Engineer: The site centers on the serine of the DSL motif, where acyl carrier proteins bear their phosphopantetheine arm. Our target is the acyl carrier protein from Candidatus Mesenet: MAELDAMNESIESRVKEIISNQFKKDINQLSASSTFNDLGADSLDTVEVIMAVEDAFGISISDDDAQKMQNLGDIVKYIEHKSN

The starting binder is an antibody Fv: VH: DVQLQESGPSLVKPSQTLSLTCSVTGDSSKIKYLSWIRKFPGNRLEYMGFVSRKGYTYYNPSLKSRISITRDTSKNQYYLDLNSVTTEDTATYYCANLSLLYWGQGTLVTVSA VL: DIVLTQSPATLSVTPGNSVSLSCRASQSINNDLHWYQQKSHESPRLLIKYASELLSGIPSRFSGSGSGTDFTLSINSVETEDFGMYFCQQSRILPLTFGGGTKLEIK

Analyst: Every structure here is a computed model, and every binding outcome is a prediction rather than a measurement. Numbering is sequential along each chain. Binder residues are marked VH or VL; the others belong to the target.

Engineer: How do VL D32N, S91Y, R92S and L94T affect the starting design, our first reference?

Analyst: This design probably underperforms it by far. No reliable pose emerges, so the new contacts are unknown. In the reference, VL S91 hydrogen-bonds to D42 and S43, and VL R92 to N37, A41 and S43, a network these mutations may disrupt.

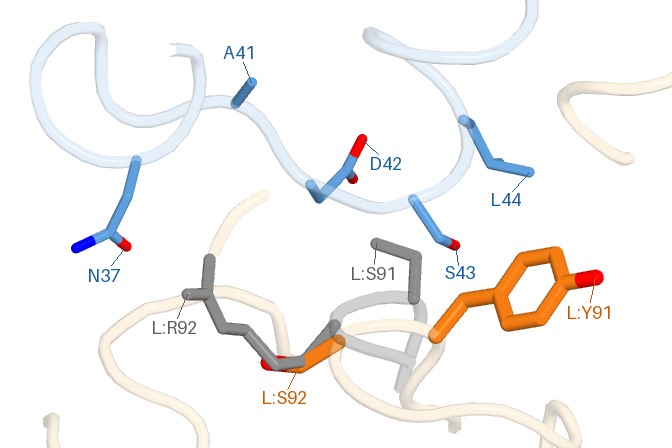
VL S91Y and R92S are overlaid on the earlier pose, with old side chains gray, new ones orange, and target N37, A41, D42, S43 and L44 blue. Dashes in these pictures mark polar contacts in a single prediction; the text counts only contacts that most of the models share.

Engineer: Claim: VH Y56Q, T57E and L98F with VL L94M make a better predicted binder. Agree?

Analyst: Disagree; predicted binding is far worse, with no dependable pose. VH L98 normally sits against L44, V47 and E48. A rigid ring might not fit there, though any of the four could be responsible.

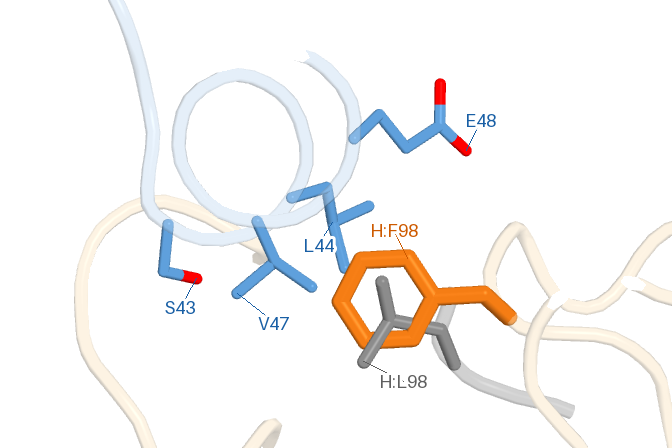
VH L98F is shown with target S43, L44, V47 and E48.

Engineer: Where do VH Y56H and S99L with VL Y50M and L96V land?

Analyst: Below the reference, as modeled. VH L99 gains packing against L44 and E48, and VL V96 still meets L44. But hydrogen bonds from VH Y56 to S60, VL Y50 to D42 and VL R92 to S43 disappear, perhaps together outweighing that gain.

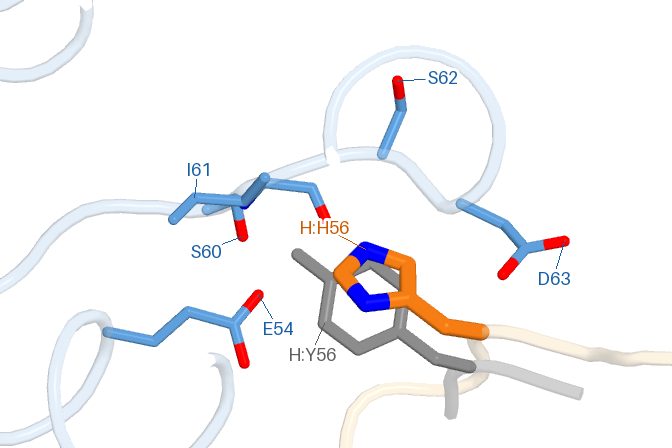
VH Y56H is shown with target E54 and S60 through D63.

Engineer: Would VH K54Y with VL Y50G be expected to raise or lower binding?

Analyst: Lower it, most likely. VH 54 loses its salt bridge to D55, and glycine at VL 50 loses both the packing and the hydrogen bond with D42. Each acid gives up a partner.

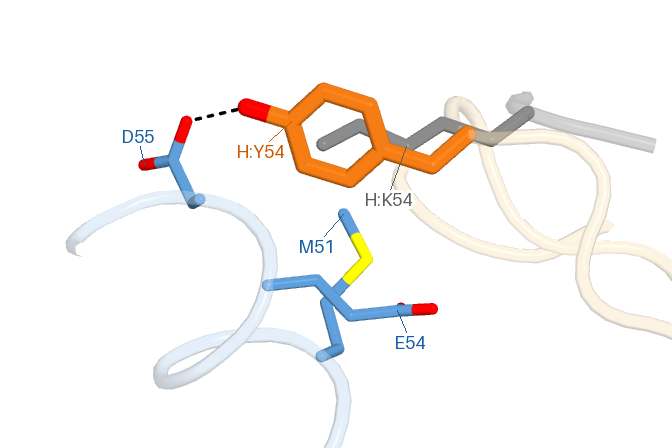
VH K54Y is shown with target M51, E54 and D55.

Engineer: Are VH K54Q and Y56K with VL Y50L and S91D an upgrade?

Analyst: No, a large predicted downgrade, without a trustworthy pose. Plausibly, aspartate at VL 91 repels D42, while VH Q54 lacks the charge that attracts D55.

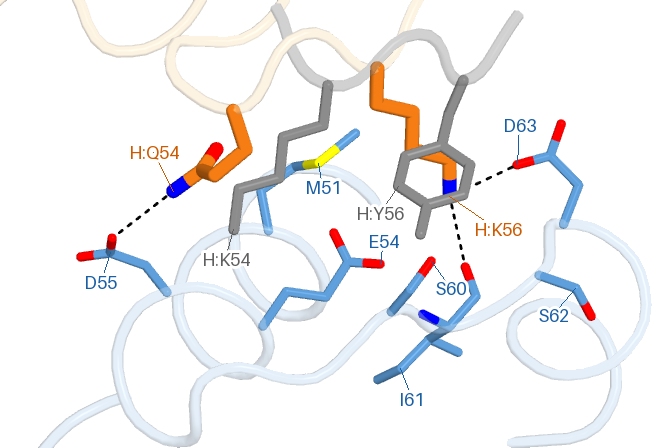
VH Y56K and K54Q appear with target M51, E54, D55 and S60 through D63.

Engineer: Would you anticipate weaker predicted binding from VH K32L with VL H34V, R92G and I93V?

Analyst: Yes, much weaker binding is predicted, and the pose is uncertain. Three of the original residues only graze the target. VL R92 bonds to N37, A41 and S43, so a flexible glycine there may loosen the loop.

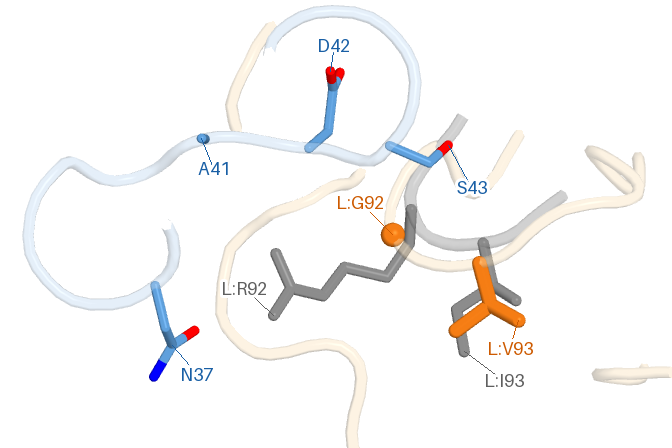
VL R92G and I93V appear with target N37, A41, D42 and S43.

Engineer: Evaluate VH K54D and L98A with VL D32N and Y50N.

Analyst: It probably falls far short of the reference. Without a settled pose, I can only infer that VH D54 repels D55, and that the smaller VH A98 and VL N50 sacrifice packing around L44 and D42.

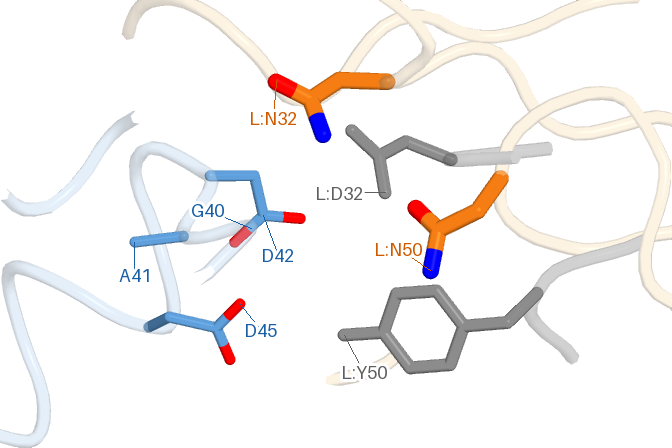
VL D32N and Y50N appear with target G40, A41, D42 and D45.

Engineer: Claim: VH L98S with VL D32N, S91P and I93R is predicted to bind better. Agree?

Analyst: Disagree; it is predicted to bind far worse, and cannot be placed reliably. Proline may distort the backbone that bonds to S43, and serine is likely a poor substitute for leucine against nonpolar L44 and V47.

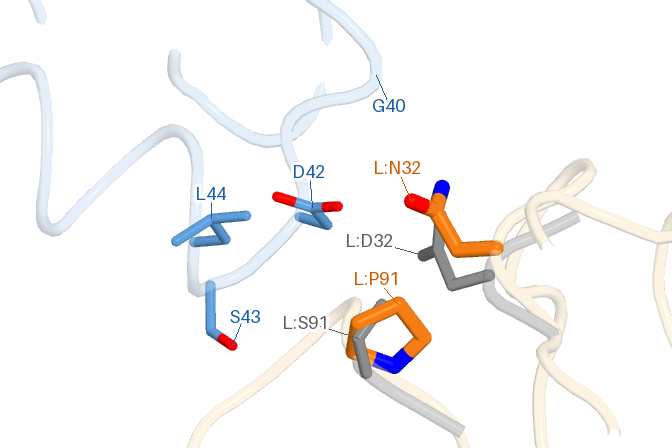
VL S91P and D32N appear with target G40, D42, S43 and L44.

Engineer: Where do VH Y33F, T57V and L98V with VL Y50F land?

Analyst: Below the reference in predicted binding. Removing the tyrosine hydroxyls removes hydrogen bonds to V47's backbone and to D42. The shorter VH V98 keeps L44 but misses V47 and E48, and VL R92 loses its backbone bond to S43.

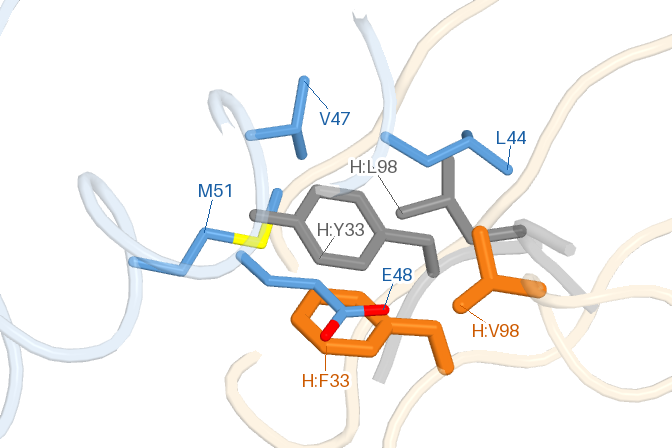
VH Y33F and L98V appear with target L44, V47, E48 and M51.

Engineer: Would VH Y33F and Y56P be expected to raise or lower binding?

Analyst: Raise it, most likely, so this becomes the reference. VH F33 still rests against V47 and M51 without its hydrogen bond, while VH P56 gives up the S60 bond and merely brushes E54. These contacts don't explain the gain.

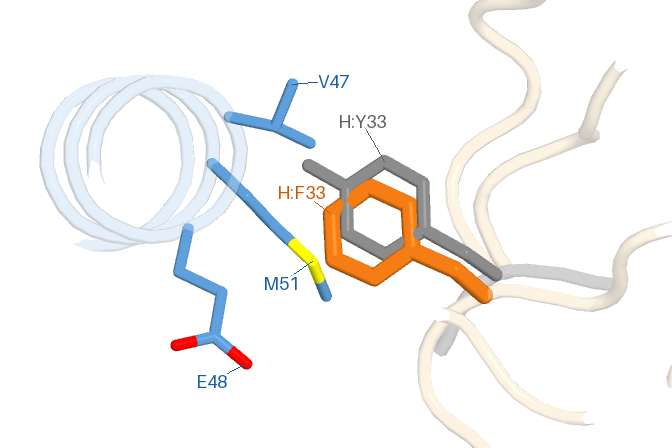
VH Y33F is shown with target V47, E48 and M51.

Engineer: Are VH K54R and P56S with VL D32S and I93V an upgrade?

Analyst: Yes, a predicted upgrade, and all four carry forward. VH R54 keeps the D55 salt bridge, lies along M51 and E54, and bonds to I59's backbone. VH S56 hydrogen-bonds to E54. VL S32 replaces a like charge beside D42 with a hydrogen bond, while VL 93 stays peripheral. Better pairing with the acids probably helps, though no mutation is isolated.

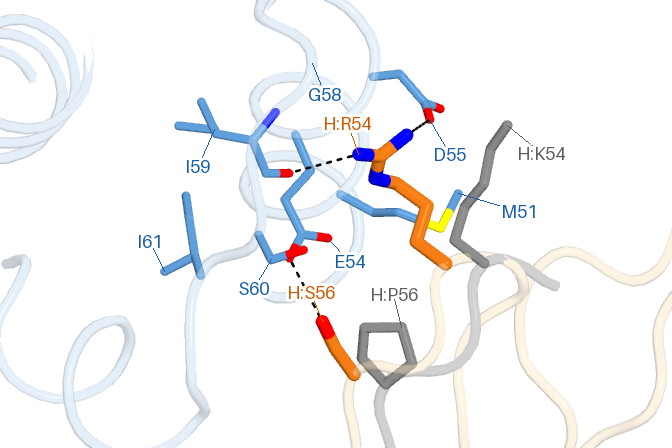
VH K54R and P56S appear with target M51, E54, D55 and G58 through I61.

Engineer: Would you anticipate weaker predicted binding from VH R54Q with VL Y50H?

Analyst: Yes, weaker binding is expected. Glutamine reduces the D55 salt bridge to a hydrogen bond and loses I59, while histidine only skims D42, where tyrosine packs and bonds.

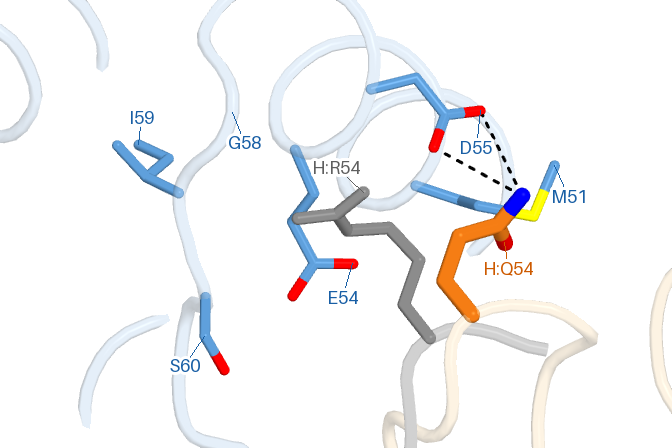
VH R54Q is shown with target M51, E54, D55 and G58 through S60.

Engineer: Evaluate VH S52P and R54K.

Analyst: This design probably underperforms the reference. VH 52 hardly meets M51 either way. VH K54 keeps the positive charge but loses the bonds to D55 and I59. Since lysine does reach D55 in the starting design, the proline may be reshaping the loop.

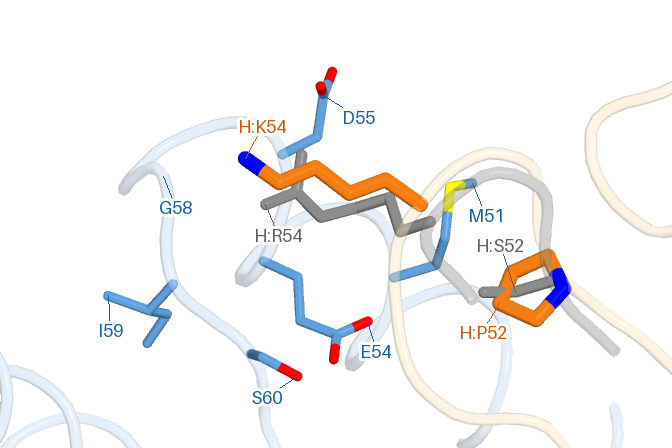
VH R54K and S52P appear with target M51, E54, D55 and G58 through S60.

Engineer: Claim: VH K32G and F33I improve predicted binding. Agree?

Analyst: Disagree; it is modeled as about equal, so the reference stays. VH G32 loses M51, and VH I33 keeps M51 but drops V47 and E48. VH R54 shifts from D55 to G58's backbone and VH S52 gains a bond to E54, possibly compensating.

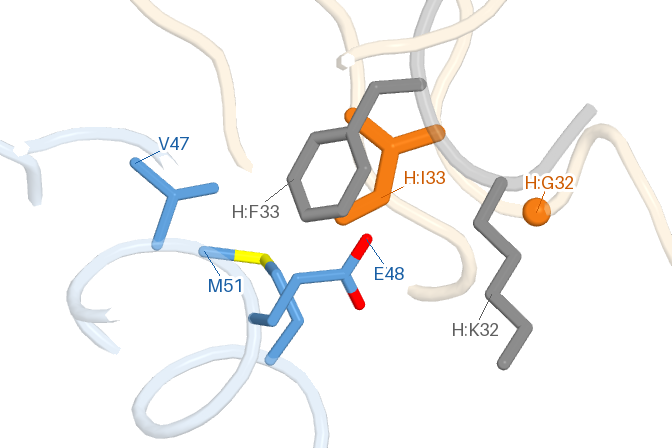
VH F33I and K32G appear with target V47, E48 and M51.

Engineer: Where do VH S56K and S99M with VL S91L and R92V land?

Analyst: Far below the reference in the predictions. VH K56 gains a salt bridge to E54 and a bond to I61's backbone, and VH M99 settles against L44. However, VL L91 cannot make serine's hydrogen bond to D42, and VL V92 loses N37 and A41. Covering charged D42 with a nonpolar side chain may cost more than those gains return.

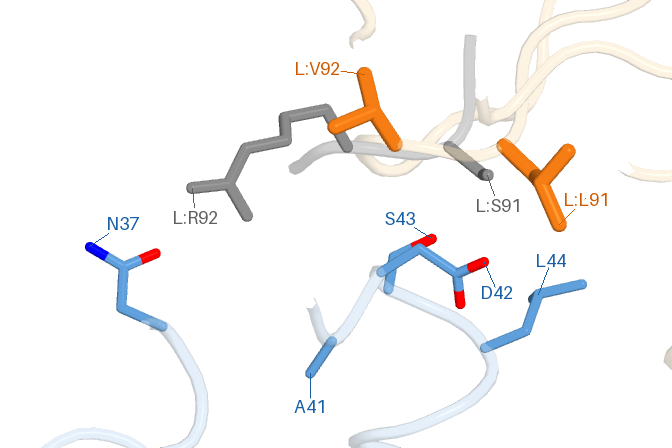
VL S91L and R92V appear with target N37, A41, D42, S43 and L44.

Engineer: Would VH F33W with VL S91F be expected to raise or lower binding?

Analyst: Lower it sharply, most likely. VH W33 keeps V47 and M51, though not E48. VL F91 loses the hydrogen bond to D42 and one to S43, and VL Y50 loses D42 altogether. The ring at VL 91 probably crowds a spot suited to serine.

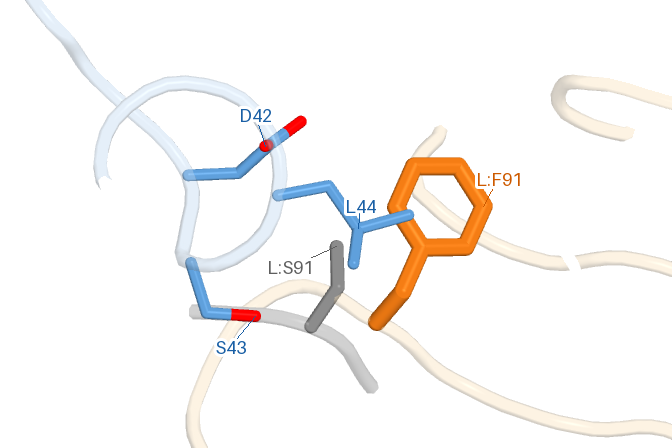
VL S91F is shown with target D42, S43 and L44.

Engineer: Are VH F50L, R54H and S99R with VL R92T an upgrade?

Analyst: No, more of a predicted sidegrade, and none is kept. VH L50 loses V47, VH H54 trades the D55 salt bridge for a hydrogen bond, and VL T92 retains only the backbone bond to S43. New salt bridges from VH R99 to D45 and E48 may balance those losses.

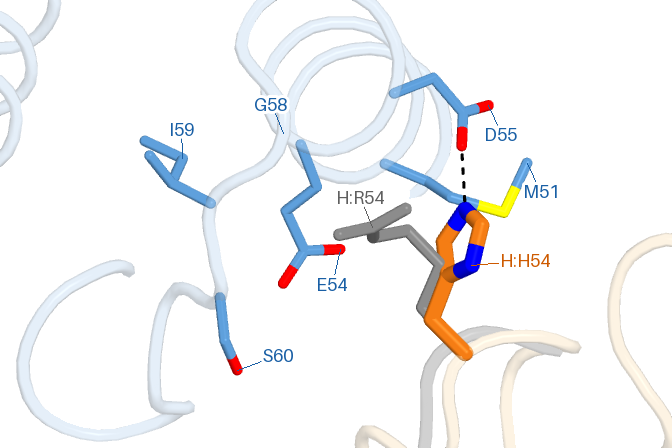
VH R54H is shown with target M51, E54, D55 and G58 through S60.

Engineer: Would you anticipate weaker predicted binding from VH F33I and S52K with VL R92Q and V93H?

Analyst: No, better binding is predicted, and all four carry forward. Where serine only grazes M51, VH K52 lies against it, forms a salt bridge with E54 and bonds to I61's backbone. VH I33 keeps just M51, and VH R54 turns toward G58 as VH R53 closes against D55. VL Q92 exchanges the N37 and A41 bonds for packing against D42, keeping its S43 bond, while VL H93 stays peripheral. The lysine plausibly helps, but its effect isn't isolated.

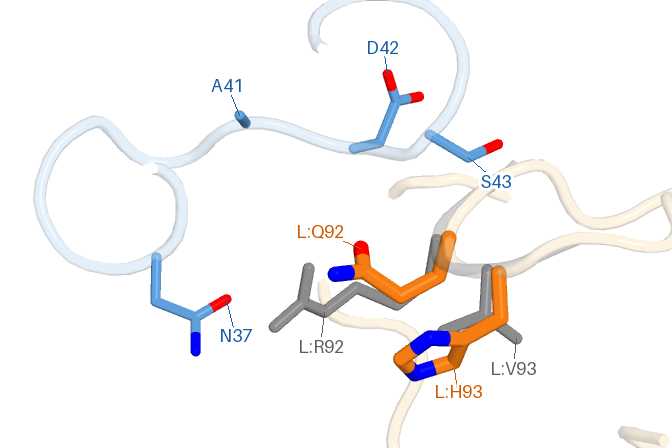
VL R92Q and V93H appear with target N37, A41, D42 and S43.

Engineer: Which design is best overall?

Analyst: That one, with a confidently modeled interface and far better predicted binding than the start. It carries VH Y33I, S52K, K54R and Y56S with VL D32S, R92Q and I93H: VH: DVQLQESGPSLVKPSQTLSLTCSVTGDSSKIKILSWIRKFPGNRLEYMGFVKRRGSTYYNPSLKSRISITRDTSKNQYYLDLNSVTTEDTATYYCANLSLLYWGQGTLVTVSA VL: DIVLTQSPATLSVTPGNSVSLSCRASQSINNSLHWYQQKSHESPRLLIKYASELLSGIPSRFSGSGSGTDFTLSINSVETEDFGMYFCQQSQHLPLTFGGGTKLEIK

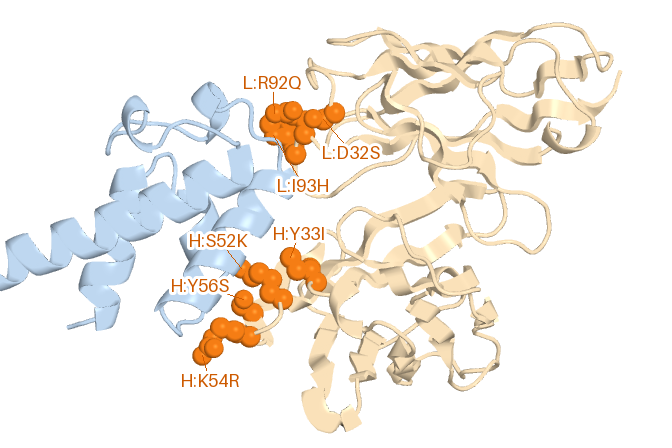
The final complex shows the target in pale blue and the binder in pale orange, with side chains that differ from the start as orange spheres.

Engineer: What does this target want from a binder?

Analyst: Around D42 and S43, the predictions favor neutral hydrogen-bond partners: serines at VL 32 and 91, tyrosine at VL 50, and backbone bonds from VL 91 and 92. The side chain at VL 92 has some latitude. Along L44, V47 and M51, they favor nonpolar packing from VL L96 and VH L98, F50 and I33. Toward E54, D55 and the following loop, they favor long basic side chains at VH 52, 53 and 54, which can reach both acids and backbone, supported by VH S56.

Designs with a bulky residue, an acid or proline at VL 91 all fare far worse in the models, and every design replacing VL Y50 or VH L98 falls behind. Those mutations always come with others, so their individual costs are inferred, but they are the ones to avoid.